The target was an S-protein homolog from Gossypium.

Target sequence: MNASPINWLLSLMHLFVASEAILPRHKVDVLIYNYLQNGTDLTVHCKSKDDDLGVHLLAFRNYYEFKFRPNLFGTTLFYCSMQWDGRMHWFDIYTSERDTCTYCLWNVKPEGPCLVEYKKVTCYSWNTDA

Starting nanobody binder, numbered sequentially along the chain: QVQLVESGGGLVQAGGSLRLSCTASGYISNIHSMAWYRQAPGKERELVAAITRRLKPGYADSVKGRFTISRDNTKNTVSLQMDSLKPEDTAVYYCNAELRLVGSPDLYDFWGQGTQVTVSS

Co-folded model of the target and the binder:
């Protein structure tokens, strides 16, 4: 009975290599900063179709960070509630349809989130409920 | 409250064509994406094609170049034109929609009942 170490290692290597190498996708890094005002805490709760990222309380200028790989079909969407002073707001913090950033830095201001990129800041309004 | 109704399945010879259609109805605020999945006997359900609100399509490698997904946002209808069909395309095809209901910011999945596509040699 020969259970050689080389055959066992090759079997494990095939499993890892096949699963990793078949569908490589770039990783997206989302950072959400509290830019409301000094003394105002921001409560952030982000979800996708398949993920609930939990509730995070951010003091002024602190941040929450999460990473993911967008799906190959271009339908990835993460949406967040943003709550302070008893008021709740919603925003689609990442969509494959809108976003091209791989490092997506958001400054959350009372008027809405602003995406900070090299030499460009783009500000959005909060989602309106239907 | 939300219903997806599919049509267009059937039996076709290899090399032939079929067009699937699916309409979403109910108290819908907006539809983020619509998609077609398929499940062959003994296999896991797989995503075949998806299309976003802005009509950006995505395809599985196995169907790229043969299938075309399209979407009519005024009718909340998605269609899948399937050309150059192969026996390997035989499966139950399911319509899927990722959408928001009126009054909720949450994203929910809804599914159709499935329609059989059979491709004979």

All structures and binding outcomes were computed, and none was measured.

In the first mutant, p.Ala50Glu, p.Gly58Lys, p.Gly103Thr and p.Pro105Ile were predicted to strongly disfavor binding. Binder Pro105 had rested against target Trp90, while the other three small residues had brushed target Phe73, Thr75 or Ala130. Larger side chains may have crowded these surfaces, but no reliable complex emerged to show it.

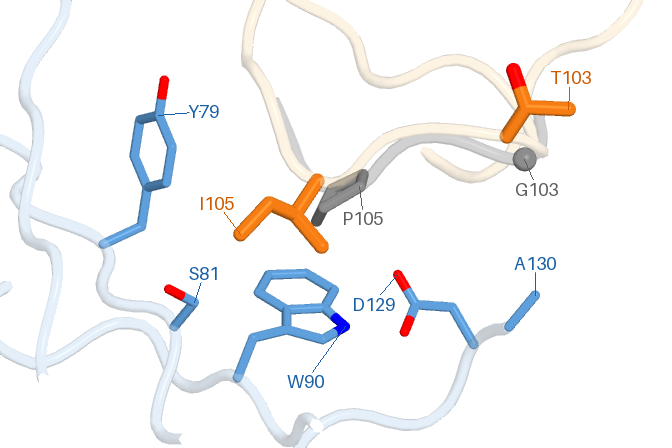
The edits p.Pro105Ile and p.Gly103Thr near target Tyr79, Trp90 and Ala130, with old side chains gray, new ones orange and target residues blue. Only one of the repeated predictions is pictured each time, with dashes for its possible hydrogen bonds; a bond that most other predictions lack is treated as absent in the text.

Edited by p.Ser29Asp, p.Pro105Leu and p.Leu107Asn, the binder was predicted to bind much less strongly. Its CDR3 residue Leu107 had lain against target Leu77 and Tyr79, with a backbone hydrogen bond to the latter. Polar asparagine plausibly suited this hydrophobic patch poorly, although the mutant could not be placed with confidence.

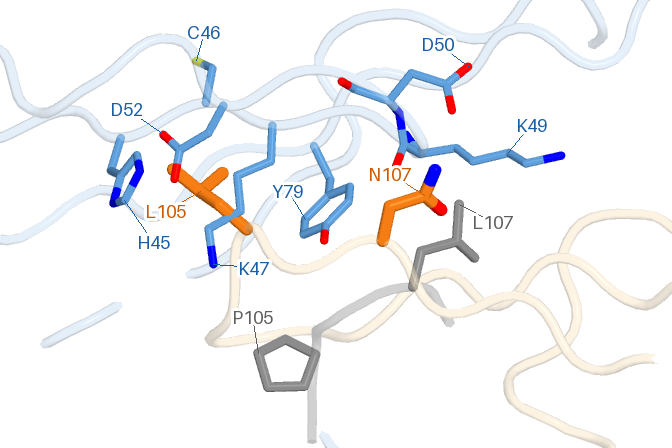
The edits p.Pro105Leu and p.Leu107Asn, laid onto the earlier pose, near target Lys47, Lys49 and Tyr79.

The predicted outcome of p.Ser33Thr, p.Leu55Arg, p.Gly103Glu and p.Asp109Asn was a loss. Binder Asn109 still touched target Lys49 but lacked the charge for aspartate's salt bridge. Binder Thr33 kept the contact with target Thr75, whereas binder Thr52 lost its own. Either change could have contributed.

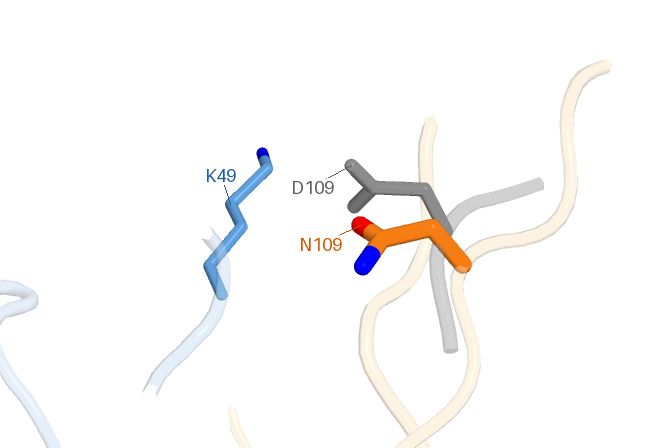
The edit p.Asp109Asn beside target Lys49.

Against the running best, still the starting design, p.Asn30Ser, p.Arg54Gly and p.Pro105Gly gave a predicted gain and were carried forward. Binder Gly54 retained the backbone hydrogen bond to target Glu97, which required no side chain. Gly105 only grazed target Trp90, but its neighbor Asp106 now lay against target Tyr79 and hydrogen-bonded to it, perhaps because glycine let CDR3 settle differently. Binder Ser30 lightly touched target Asp129.

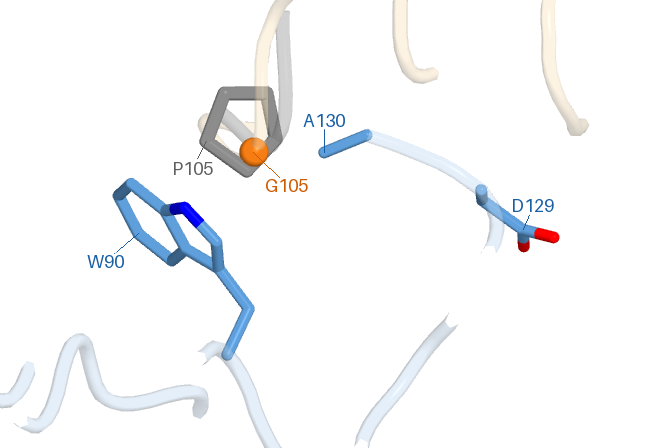
The edit p.Pro105Gly near target Trp90, Asp129 and Ala130.

The combination of p.Thr52His, p.Tyr59Gln and p.Gly105Tyr heavily disfavored modelled binding. Binder Tyr105 spread across target Tyr79, Trp90 and Ala130 and hydrogen-bonded to Asp92 and Asn127, and binder Glu98 regained a salt bridge to target Lys49. However, binder residues 37, 52 and 106 lost their hydrogen bonds to target Lys49, Glu97 and Tyr79, respectively, and binder Ala60 left target Phe73. The new contacts apparently did not offset these scattered losses.

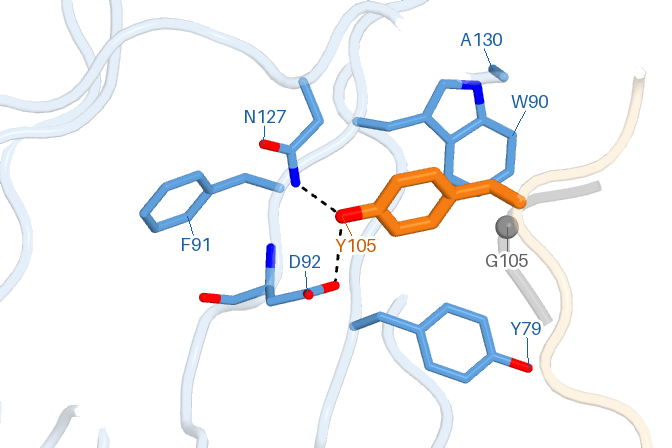
The edit p.Gly105Tyr, with the old binder laid onto the new pose, near target Tyr79, Trp90, Asp92 and Asn127.

With p.Thr52Asp, p.Glu98Tyr and p.Asp109Glu, the binder was expected to bind far more weakly. No dependable complex was obtained. Binder Thr52 had hydrogen-bonded to target Glu97, which an aspartate might repel, while the other two edits altered side chains that had met target Lys49.

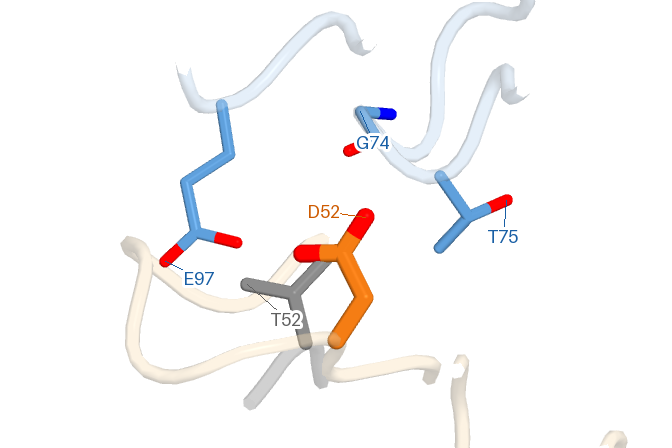
The edit p.Thr52Asp, laid onto the earlier pose, near target Thr75 and Glu97.

For computed engagement of the target, the outcome of p.Ser33Ile alone was a loss. Isoleucine lay against target Thr75 as serine had, but binder Thr52 lost its contact there, suggesting that the branched side chain displaced it.

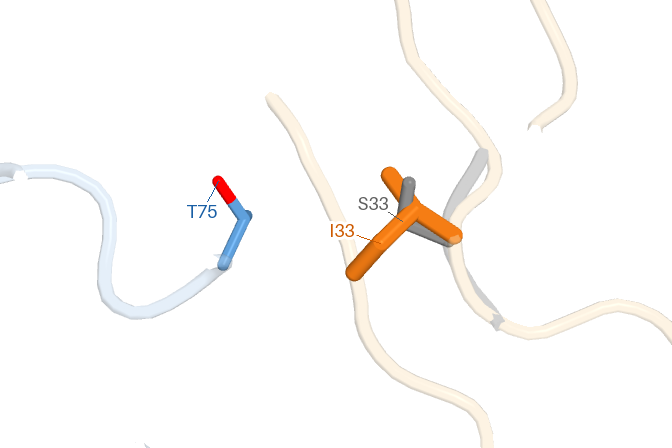
The edit p.Ser33Ile beside target Thr75.

Compared with the running best, p.Ser33Ile, p.Glu98Tyr, p.Leu99Gly and p.Asp106Glu produced a predicted gain, and all were kept. Binder Tyr98 stayed against target Lys49 and added a hydrogen bond to its backbone. The longer Glu106 preserved the salt bridge to target Lys47 and the hydrogen bond to Tyr79 while reaching Trp90. Binder Lys56 settled against target Glu97, and Gly99 made no lasting contact. Binder Thr52 and His32 lost interactions with target Thr75. Since p.Ser33Ile had been unfavorable alone, the accompanying edits probably outweighed or relieved its cost.

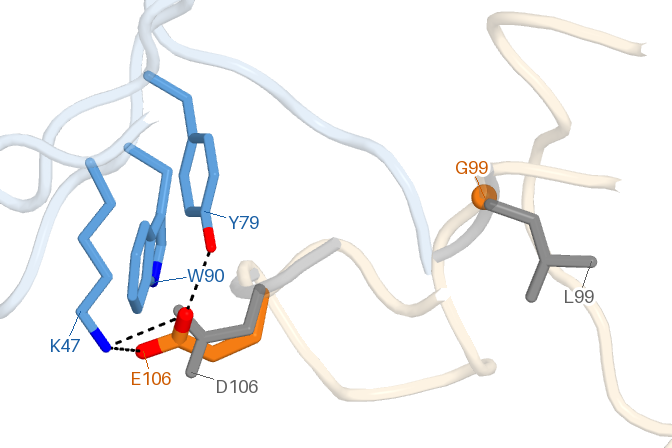
The edits p.Asp106Glu and p.Leu99Gly near target Lys47, Tyr79 and Trp90.

Together, p.Ser29Thr, p.Gly54Leu and p.Pro57Leu were predicted to greatly disfavor binding. Binder Leu54 touched target Glu97, but residues 54 and 56 both lost their hydrogen bonds to it. Binder Thr29 left target Ala130, and Ala60 left target Phe73. Replacing both a glycine and a proline may have reshaped CDR2.

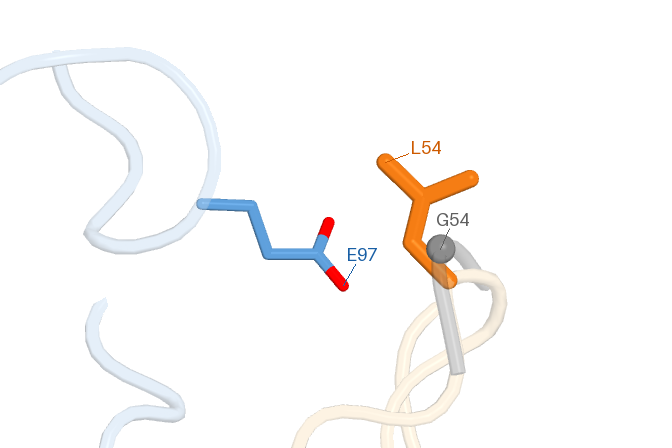
The edit p.Gly54Leu beside target Glu97.

Edited by p.Arg100Pro alone, the binder was predicted to bind much less strongly and had no credible placement. Its Arg100 had formed a salt bridge with target Asp92. Proline removed that charge and constrained the CDR3 backbone, and either effect could have been responsible.

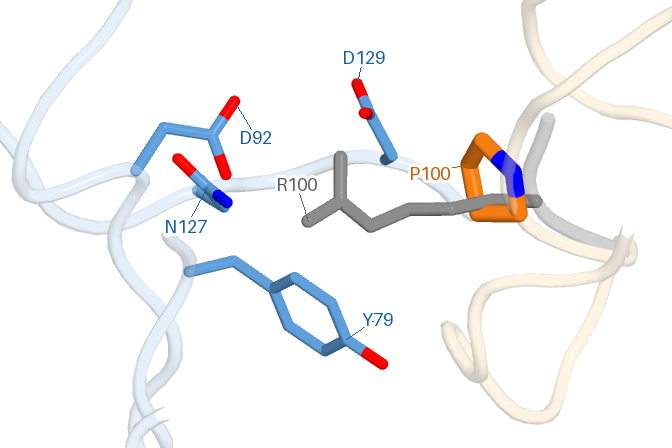
The edit p.Arg100Pro, laid onto the earlier pose, near target Asp92 and Asp129.

The modelled outcome of p.Asn96Asp, p.Arg100Gln, p.Leu107Val and p.Asp109Gln was a large loss. The complex was too uncertain to interpret, but the glutamines removed the charges that had paired with target Asp92 and Lys49. Valine also offered less reach toward target Leu77 and Tyr79.

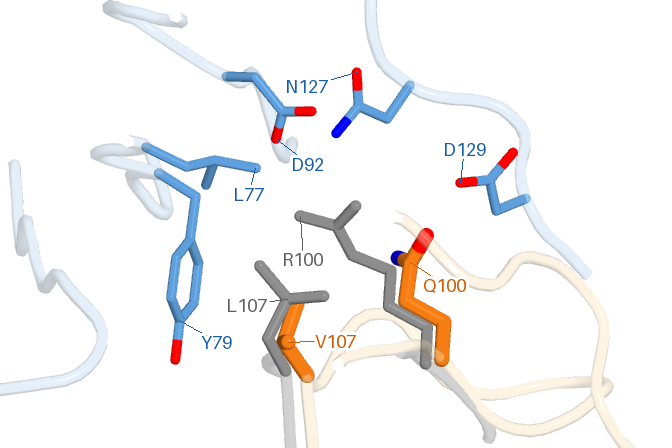
The edits p.Arg100Gln and p.Leu107Val, laid onto the earlier pose, near target Leu77, Tyr79 and Asp92.

Relative to the running best, p.His32Gln yielded a predicted gain and was retained. This CDR1 residue rested on target Leu77 both before and after the edit, so the contacts did not explain the improvement.

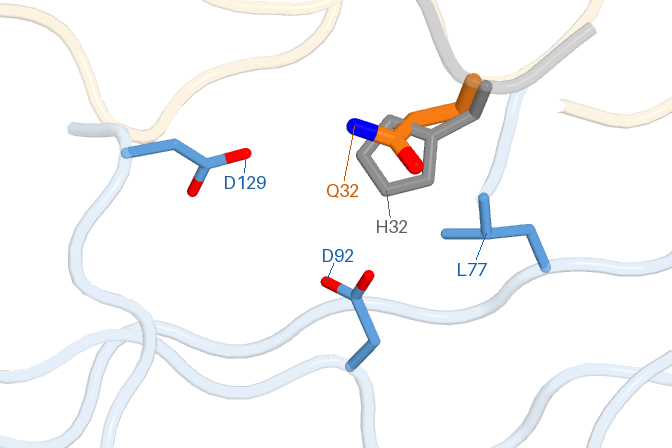
The edit p.His32Gln near target Leu77, Asp92 and Asp129.

The edits p.Gly54Leu, p.Leu55Asp, p.Lys56Arg and p.Asp109Asn had a roughly neutral influence on predicted binding and were not adopted. Binder Leu54 again lost the backbone hydrogen bond to target Glu97, but Arg56 preserved lysine's interactions with that residue. Binder Asn109 exchanged the salt bridge to target Lys49 for a hydrogen bond. Neither Gly54 nor the charge at 109 therefore appeared indispensable in this setting.

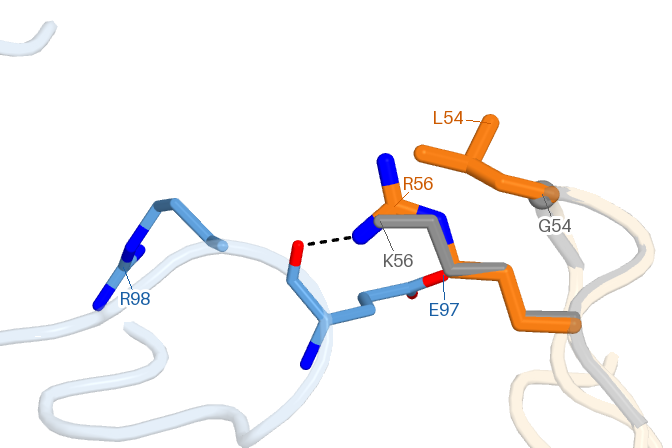
The edits p.Lys56Arg and p.Gly54Leu near target Glu97 and Arg98.

Carrying p.Ser30Gly, p.Ile33Val and p.Tyr98Leu, the binder was expected to bind less strongly. Its Val33 maintained contact with target Thr75, but Gly30 lacked the hydrogen bond that serine now made to target Asp129. Binder Leu98 only skimmed target Lys49 and lost the bond to its backbone. The removal of these two hydroxyl-bearing side chains offered a likely explanation.

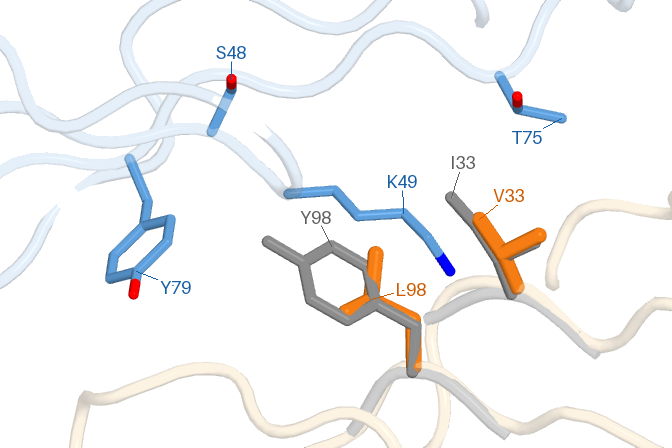
The edits p.Tyr98Leu and p.Ile33Val near target Lys49 and Thr75.

The predicted outcome of p.Ile33Ser, p.Tyr98Gln and p.Gly105Asp was a large loss, with no trustworthy complex. The mutant gave up the ring that had lain against target Lys49 and put a charge where glycine had brushed target Tyr79 and Trp90. Serine at binder position 33 had been accommodated earlier, making it a less likely cause.

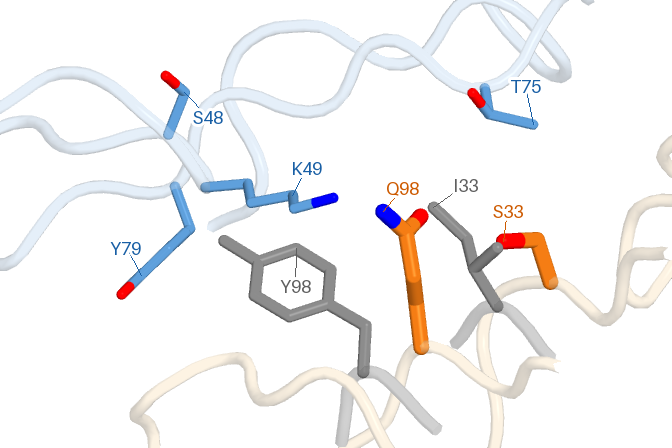
The edits p.Tyr98Gln and p.Ile33Ser, laid out near target Lys49 and Thr75.

The overall best design combined p.Asn30Ser, p.His32Gln, p.Ser33Ile, p.Arg54Gly, p.Glu98Tyr, p.Leu99Gly, p.Pro105Gly and p.Asp106Glu. It was predicted to bind far better than the starting design, through a confidently modelled interface.

Its sequence: QVQLVESGGGLVQAGGSLRLSCTASGYISSIQIMAWYRQAPGKERELVAAITRGLKPGYADSVKGRFTISRDNTKNTVSLQMDSLKPEDTAVYYCNAYGRLVGSGELYDFWGQGTQVTVSS

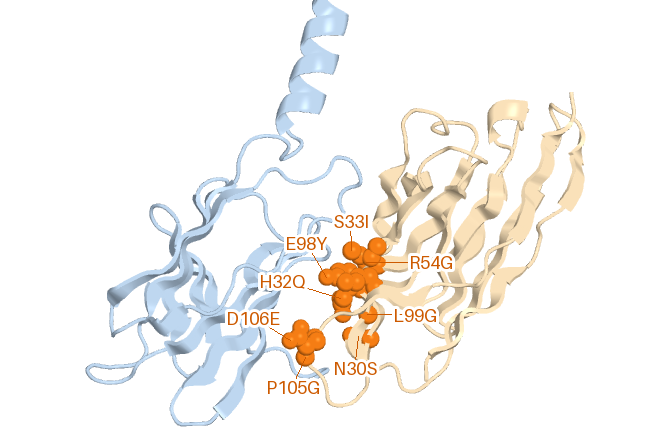
The whole final complex, with the target pale blue, the binder pale orange and side chains differing from the start as orange spheres.

The predictions favored a CDR3 that matched the target's charges and covered its hydrophobic patch. Binder Arg100 paired with target Asp92, Glu106 with Lys47, and Leu107 covered Leu77 and Tyr79. Target Lys49 was held by binder Tyr37, Asn96, Tyr98 and Asp109, with an acidic or possibly amide side chain serving at 109.

Outside CDR3, the models favored hydrogen bonds from binder Ser30 to target Asp129, and from Thr52, the Gly54 backbone and a basic residue at 56 to target Glu97. Binder Gln32 rested on target Leu77, Ile33 on Thr75, and framework residues Leu47 and Ala60 on Phe73, although Ile33 was not favorable alone.

The predictions argued most directly against proline at binder position 100. Mutants that placed bulky or charged residues at 105, shortened Leu107, or replaced Thr52 or Tyr98 also fared poorly, though these edits always came in combination and their individual costs remained uncertain.